Scientist: What surface does this nanobody cover? The target is a lipocalin-like domain-containing protein from the leotiomyceta fungi, possibly just one domain of it.

Target sequence: MAAPPSKTLQSLSGNWKLNKSCSDDFASVLALQGVGLLVRKAATAASIHLKITQSDEQHIKMAQSVTSGKIAGTTEDYTLDWEWRSNKDAFFGDVAGRSRWVSVEEGEKSEVVGAGGGGWIEGDSSGKLVEAQGKKESGQWEAHHLWGFEIVDGERRHTRRVYVKNNEGEELRVRMVYDFVEE

Starting nanobody: DVQLVESGGGLVHPGGSLRLSCAASGRTFGITAMGWFRQAPGKDREFVAAIGWSSGITYYADSVQGRFTISRDNDKNSVYLQMNSLKPEDTAVYYCAAEKLVDEDGVSIYVLYWGRGTQVTVSS

Predicted starting complex, target first:
């Protein structure tokens, strides 16, 4: 449930599960990204799991699945150097992404959190957040993420703040909450 | 319009297996995904499984993961649900669904089409 003290943004390795009761509805985010209605219904009905391997502070490998890891999912490699890398994603098609470390102070001023600001725990993960950006190569949408740790329902949890906008002027901000899964 | 016809329902003992089929006909151009939902008496219709038409990516509800397998045959515009290790709580009417992307007045929207359903009863 809660993230162990040993899990920080510098040490994310392990298995994580989306906590749907604490998370905003990500189906609306998928809609802005052009995902169809049936797939959105499927994604909201299934368990979402992340298997993270962090080899060092600059390299995060993440395998995401919409079921308990037995069906094909997505795998993302993050190098936190703020360089765009193109990819052909089985789910989203031709996309590009980049990521970096930012300070909590920078994150609080980011358009990702808007006027509401973030709720990141002071001093957690050495005062750092991870910023990740993704975009559809066609220009259809762009997504901006800030990863951190917040107190959610009285417990320290891993959160990802997401800001999505599309080429039709629609935009949305959500917070996704992940629980650590004991091996 | 897309017409969906389910088949393969029936009565089976706990632990048994059934294979459901759903064939799409009519204006099938633009189908982007197909899947299965179910509705038990007195309950809301719930998601069971889906498959992306081009991608082949499959999705399952937690309650059926590991027991049910969805597959497709794009040449026949058909989707199948292999249901193994059936339990009494799987008793429901199973509905096929197809998702189609349609243009309406210059706006692309997703529409779901539904079959009439096939009864699955798991009972000793």
């Amino acid at each position: 449930m809660a993230a162990p003290p040993s899990k920080t943004l510098q040490s994310l390795s392990g298995n994580w599960k989306l906590n749907k009761s604490c998370s905003d509805d990500f189906a609306s985010v998928l809609a802005l990204q052009g995902v169809g209605l049936l797939v959105r219904k499927a994604a909201t009905a299934a368990s979402i799991h992340l298997k993270i391997t962090q080899s060092d502070e600059q390299h995060i490998k993440m395998a995401q699945s919409v079921t308990s890891g037995k069906i094909a999912g997505t795998t993302e490699d993050y190098t936190l150097d703020w360089e765009w890398r193109s990819n052909k994603d089985a789910f989203f098609g031709d996309v590009a992404g980049r990521s970096r470390w930012v300070s909590v102070e920078e994150g609080e001023k980011s358009e990702v959190v808007g006027a509401g600001g973030g709720g990141w725990i002071e001093g957690d993960s050495s005062g750092k957040l991870v910023e990740a950006q993704g975009k559809k190569e066609s220009g259809q949408w762009e997504a901006h993420h800030l990863w951190g740790f917040e107190i959610v329902d009285g417990e320290r949890r891993h959160t990802r703040r997401v800001y999505v906008k599309n080429n039709e002027g629609e935009e949305l901000r959500v917070r996704m909450v992940y629980d650590f899964v004991e091996e | 319009d897309v017409q969906l016809v389910e088949s393969g329902g029936g009565l089976v003992h706990p632990g048994g297996s059934l294979r459901l089929s759903c064939a799409a006909s009519g204006r099938t151009f633009g189908i982007t995904a197909m899947g299965w939902f179910r509705q038990a008496p007195g309950k809301d219709r719930e998601f069971v499984a889906a498959i992306g038409w081009s991608s082949g990516i499959t999705y399952y509800a937690d309650s059926v993961q590991g027991r049910f397998t969805i597959s497709r045959d794009n040449d026949k515009n058909s989707v199948y649900l292999q249901m193994n290790s059936l339990k009494p709580e799987d008793t429901a009417v199973y509905y096929c669904a197809a998702e189609k992307l349609v243009d309406e007045d210059g706006v692309s929207i997703y529409v779901l089409y539904w079959g009439r359903g096939t009864q699955v009863t798991v009972s000793s």

Colleague: Mainly a hydrophobic helix carrying the target's Leu37, Leu38 and Val39, plus neighboring loops, one bearing Phe91. Numbering is sequential along each chain, not by an antibody scheme. All structures and binding effects here are computed, not measured.

Scientist: The binder's Ala33, in CDR1, rests against the target's Leu38. Does isoleucine in place of Ala33 improve complementarity?

Colleague: Yes, predicted binding improves, and this mutant becomes the running best. The pose shifts, and isoleucine reaches the target's Leu38, Val39 and Phe91, probably filling hydrophobic space that alanine leaves open.

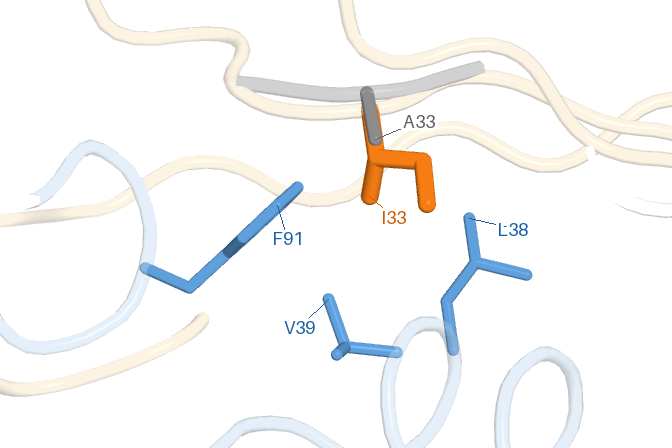
Isoleucine (orange) in place of Ala33 (gray), with the target's Leu38, Val39 and Phe91 (blue). Here and below, any dashes link polar atoms that lie close in one sampled model; only those that persist from model to model count as bonds in the text.

Scientist: In CDR3, Ala97 grazes the target's Leu38. Does tyrosine in place of Ala97 help or hurt?

Colleague: It hurts badly in the prediction, leaving no reliable pose. There is probably no room for a ring.

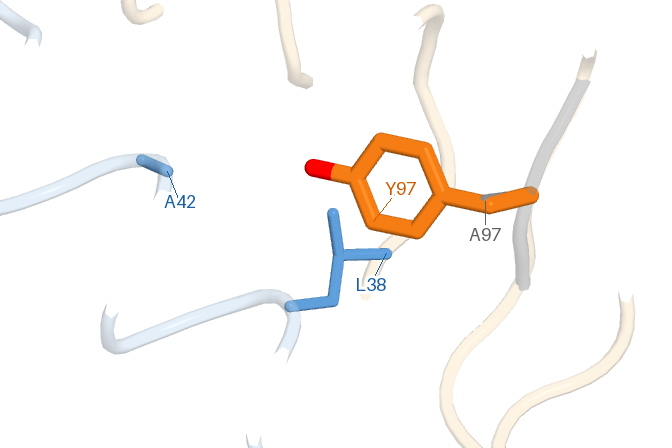
Tyrosine in place of Ala97, laid onto the earlier pose near the target's Leu38 and Ala42.

Scientist: Estimate what serine in place of Ala97 does at that same light contact.

Colleague: It likely maintains binding, so alanine stays. Serine also just brushes the target's Leu38, suggesting that size matters more here than polarity.

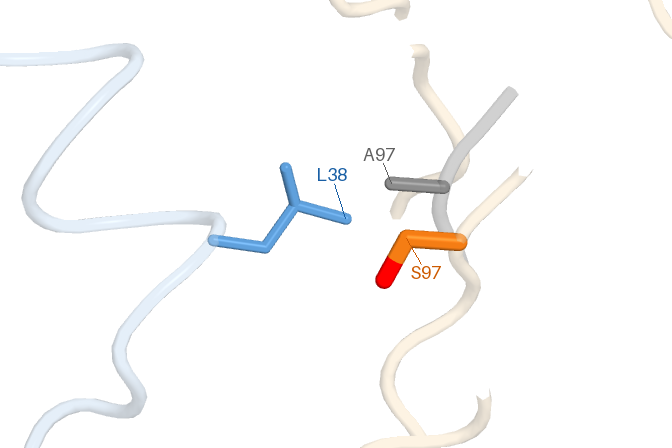
Serine in place of Ala97, beside the target's Leu38.

Scientist: Ala50, in CDR2, lightly touches the target's Ala42. Does tryptophan in place of Ala50 improve the fit?

Colleague: No, predicted binding worsens sharply, with no convincing complex. The large indole presumably crowds the target's helix.

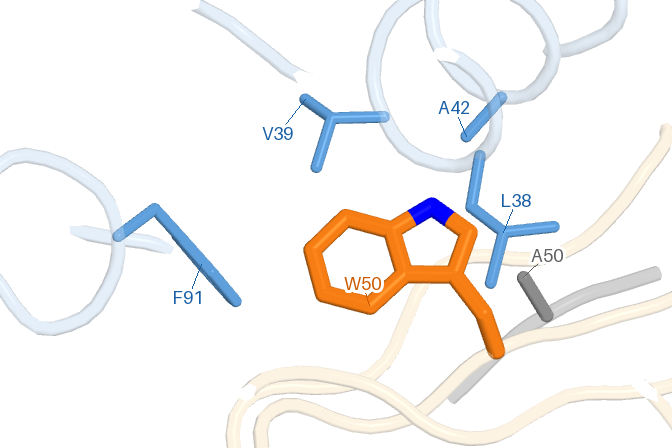
Tryptophan in place of Ala50, with the target's Leu38, Val39, Ala42 and Phe91.

Scientist: CDR3's Glu99 lies against the target's Gly36 and Leu38 and hydrogen-bonds to the backbone of Leu37 and Leu38. Does proline in place of Glu99 help or hurt?

Colleague: It is predicted to hurt severely, and no dependable pose emerges. Glutamate probably caps the exposed backbone amides at the start of the helix. Proline cannot do that, and may also distort CDR3.

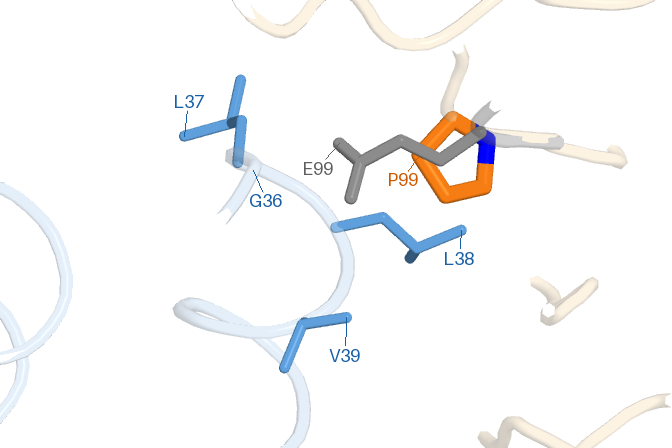
Proline in place of Glu99, laid onto the earlier pose by the target's Gly36 through Val39.

Scientist: Tyr110, also in CDR3, covers the target's Gly34, Val35 and Gly36 and hydrogen-bonds to its Phe91 backbone. What would you expect from leucine in place of Tyr110?

Colleague: It likely impairs binding. Leucine only skims the two glycines and has no hydroxyl for the hydrogen bond. A flat ring seems better suited to this exposed backbone.

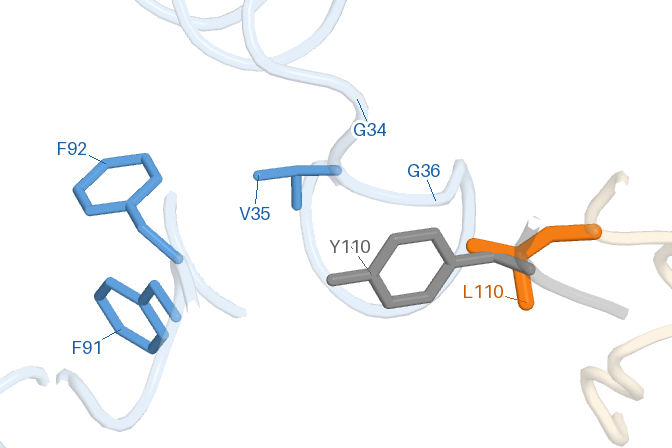
Leucine in place of Tyr110, with the target's Gly34, Val35, Gly36 and Phe91.

Scientist: CDR3's Leu112 sits against the target's Leu37. Does phenylalanine in place of Leu112 improve complementarity?

Colleague: No, predicted binding is far worse, without a trustworthy pose. Both side chains are hydrophobic, so the phenyl ring's size or shape may be the difficulty.

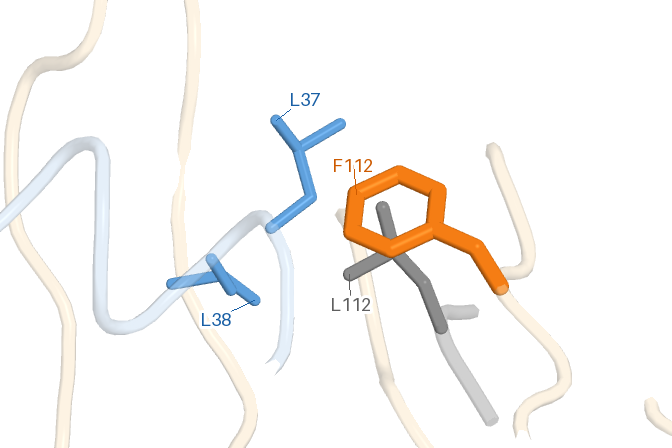
Phenylalanine in place of Leu112, near the target's Leu37 and Leu38.

Scientist: Ser108, in CDR3, hydrogen-bonds to the target's Lys136. Does isoleucine in place of Ser108 help or hurt?

Colleague: It helps in the prediction, and joins Ile33 in the running best. Isoleucine settles against the target's Phe92, while its backbone hydrogen-bonds to the target's Gln140. Covering an aromatic side chain plausibly outweighs the lost bond to lysine.

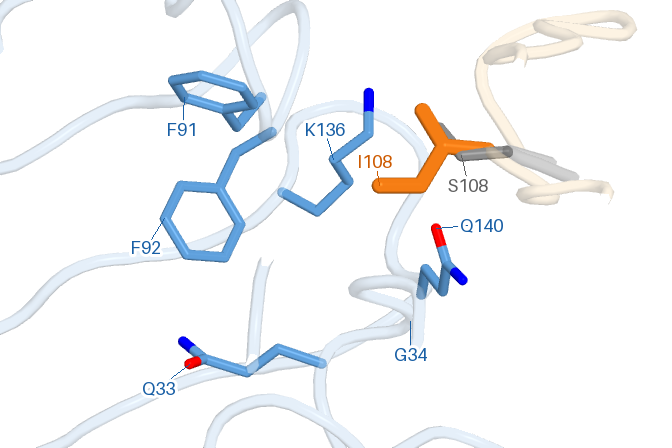
Isoleucine in place of Ser108, with the target's Phe91, Phe92, Lys136 and Gln140.

Scientist: Phe29, in CDR1, has no lasting contact with the target. Estimate the effect of serine in place of Phe29.

Colleague: It likely impairs binding. Serine makes no lasting contact either, so contacts don't explain this. Phenylalanine may support CDR1's shape from within.

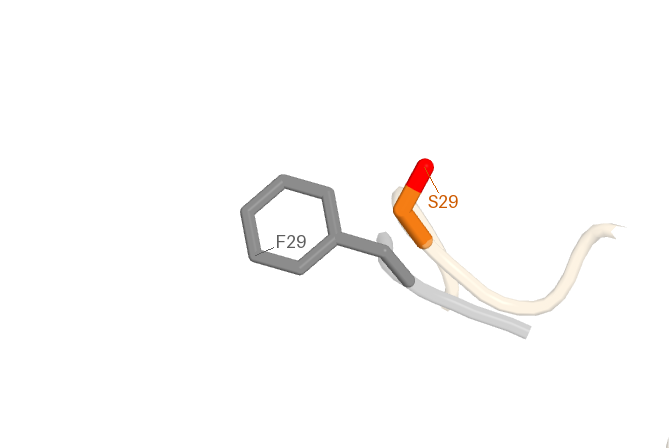
Serine in place of Phe29, with no target residue close enough to draw.

Scientist: CDR3's Leu101 brushes the target's Ala90 and Phe91. Does serine in place of Leu101 improve the fit?

Colleague: No, predicted binding worsens greatly. Serine keeps no stable contact, and the binder's Glu99, Gly106 and Tyr110 each lose a hydrogen bond to the target. In this design, leucine may help hold CDR3 in position.

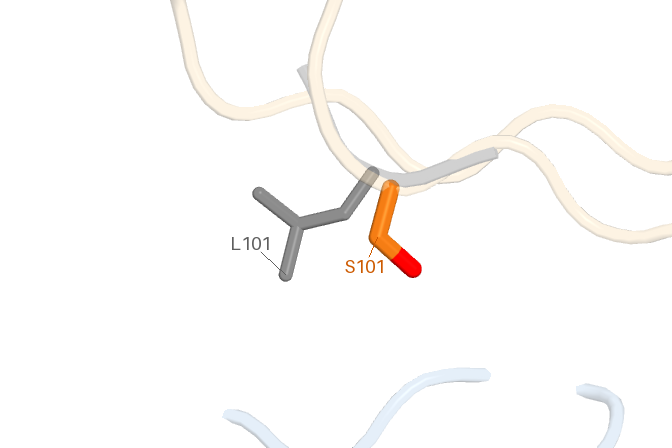
Serine in place of Leu101, with no target residue near enough to show.

Scientist: The backbone of Gly106, in CDR3, hydrogen-bonds to the target's Lys136 and Ser138. Does isoleucine in place of Gly106 help or hurt?

Colleague: It hurts a great deal in the model. The pose shifts, this position loses its hold, and the binder's Glu99 and Tyr110 each give up a hydrogen bond. The loop may need a backbone shape that glycine adopts most easily.

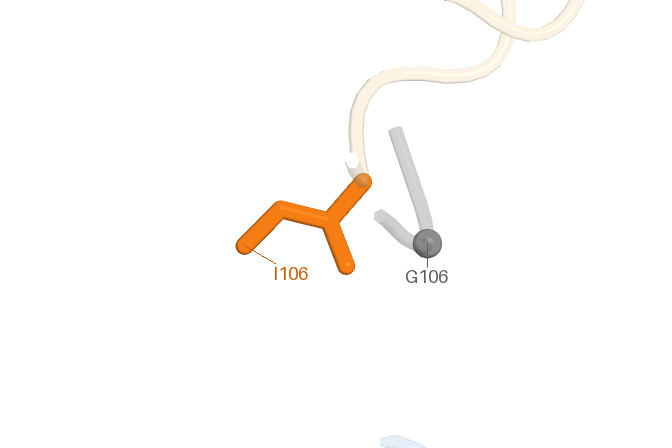
Isoleucine in place of Gly106, with no target residue within drawing range.

Scientist: CDR2's Thr58 grazes the target's Val66 and Ile71, while the binder's Tyr110 covers the target's Val35 and Gly36 and bonds to its Phe91 backbone. Estimate the effect of serine in place of Thr58 together with phenylalanine in place of Tyr110.

Colleague: The pair likely impairs binding severely, giving no credible pose. Losing tyrosine's hydroxyl is a plausible cause, consistent with the leucine mutant there, but the two replacements can't be separated.

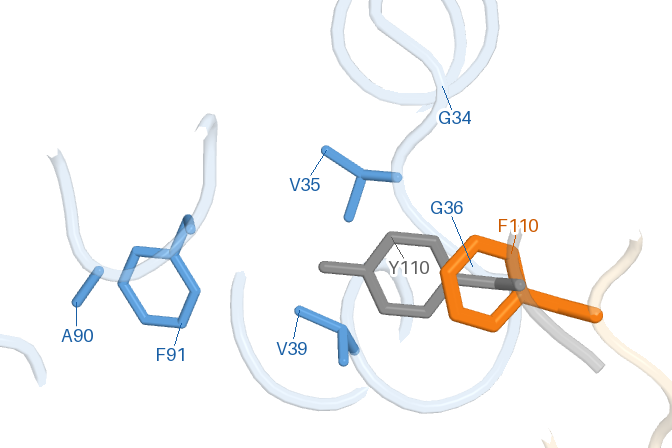
Phenylalanine in place of Tyr110, with the target's Val35, Gly36, Val39 and Phe91.

Scientist: Ser54, in CDR2, has no persistent target contact. Does arginine in place of Ser54 improve complementarity?

Colleague: No, predicted binding is essentially unchanged, and serine stays. Arginine finds no steady partner either, probably remaining in solvent.

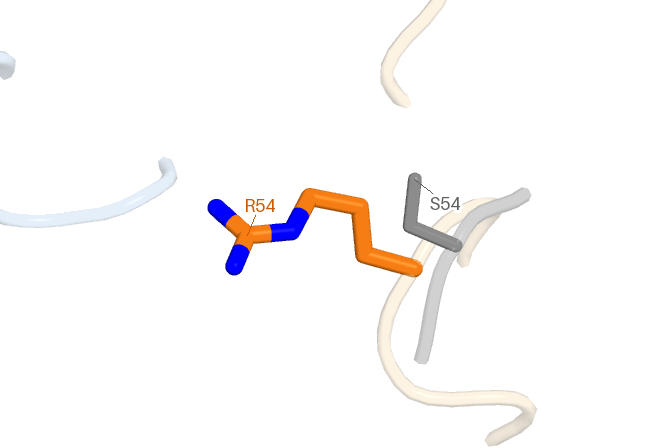
Arginine in place of Ser54, with no target residue close enough to appear.

Scientist: In CDR3, Val107 skims the target's Ser138 and Gln140, and the binder's Leu112 meets the target's Leu37. Does glutamate in place of Val107, with histidine in place of Leu112, help or hurt?

Colleague: The pair is predicted to help, and both enter the running best. Glutamate forms a salt bridge with the target's Lys136 and a hydrogen bond with its Ser138, which suits this polar patch. Histidine keeps the Leu37 contact, so some rings can fit there. Neither replacement can be credited alone.

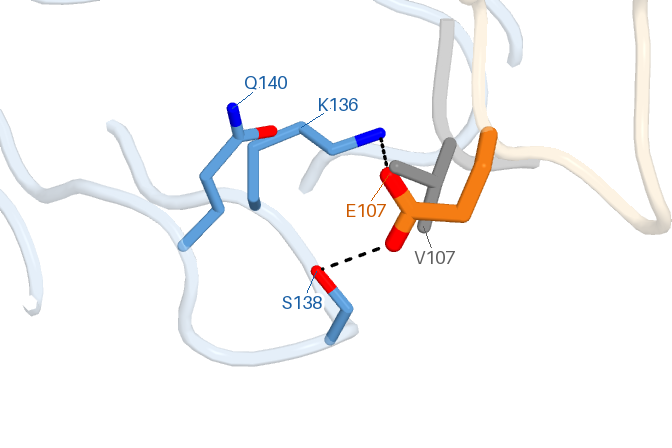
Glutamate in place of Val107, with the target's Lys136, Ser138 and Gln140.

Scientist: The binder's Leu101 now grazes only the target's Ala90. What do you expect from serine in place of Leu101 in this background?

Colleague: It likely maintains binding, and leucine stays. Serine again has no stable contact, yet the earlier penalty disappears. Perhaps the binder's new Glu107 and His112 steady CDR3 enough to make leucine dispensable.

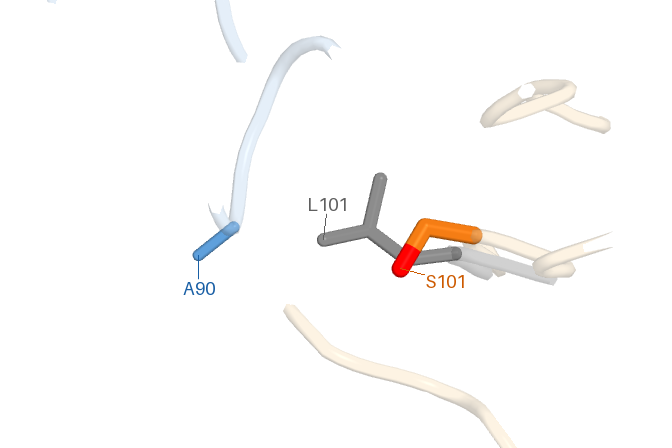
Serine in place of Leu101, near the target's Ala90.

Scientist: The binder's Ala50 lightly touches the target's Leu38 and Ala42. Does threonine in place of Ala50, combined with serine in place of Leu101 beside the target's Ala90, improve the fit?

Colleague: No, predicted binding is about the same, so neither is kept. Threonine retains both light contacts, while serine makes no steady one. Position 50 apparently accepts modest growth, though not tryptophan's bulk.

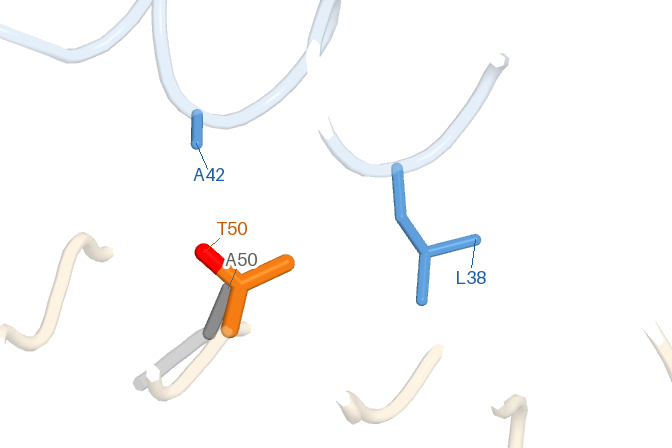
Threonine in place of Ala50, with the target's Leu38 and Ala42.

Scientist: The backbone of the binder's Gly106 now hydrogen-bonds to the target's Asp94 backbone and to its Lys136. Does asparagine in place of Gly106 help or hurt?

Colleague: It hurts in the prediction. Asparagine's backbone bonds to the target's Lys136 and Ser138, but the Asp94 pairing goes, as does the binder's Glu107 bond to Ser138. As with isoleucine, a side chain here probably disturbs the loop's fit.

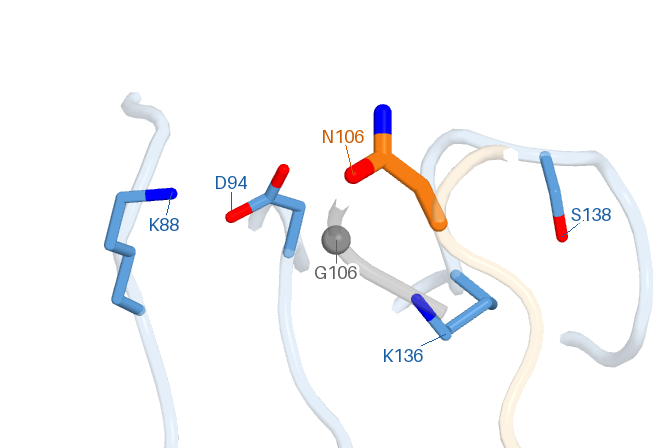
Asparagine in place of Gly106, with the target's Lys88, Asp94, Lys136 and Ser138.

Scientist: Which design is best overall?

Colleague: The one with Ile33, Glu107, Ile108 and His112. Its predicted binding is far better than the starting nanobody's, though the modelled interface is only moderately certain.

Final sequence: DVQLVESGGGLVHPGGSLRLSCAASGRTFGITIMGWFRQAPGKDREFVAAIGWSSGITYYADSVQGRFTISRDNDKNSVYLQMNSLKPEDTAVYYCAAEKLVDEDGEIIYVHYWGRGTQVTVSS

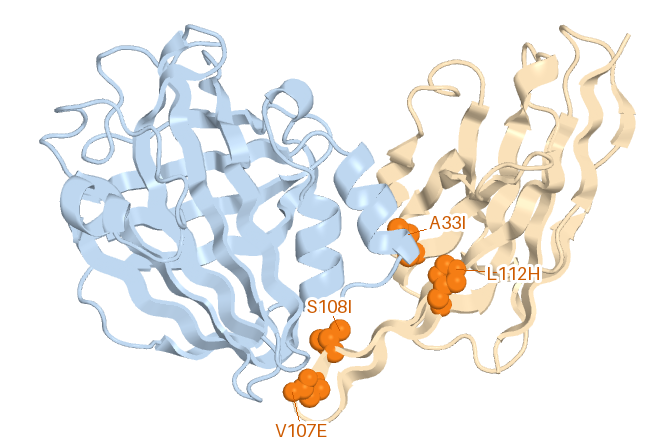
The final complex, with the target pale blue, the binder pale orange and the changed side chains as orange spheres.

Scientist: What does this target want from a binder?

Colleague: The predictions favor hydrophobic cover for its helix, supplied by the binder's Ile33 and framework Phe37, Phe47 and Trp114. They favor a carboxylate at binder position 99 to cap that helix, tyrosine at 110 to cover the preceding loop and bond to the target's Phe91 backbone, and isoleucine at 108 against the target's Phe92. At the polar edge, the binder's Asp103 and Glu107 pair with the target's Lys88 and Lys136, although Glu107 is supported only together with His112.

They also favor keeping the binder's Gly106 and Phe29, and small side chains at 50 and 97. They disfavor large rings at those two positions, proline at 99 and phenylalanine at 112. Trimming the binder's Leu101 calls for caution, because its predicted cost depends on the rest of CDR3.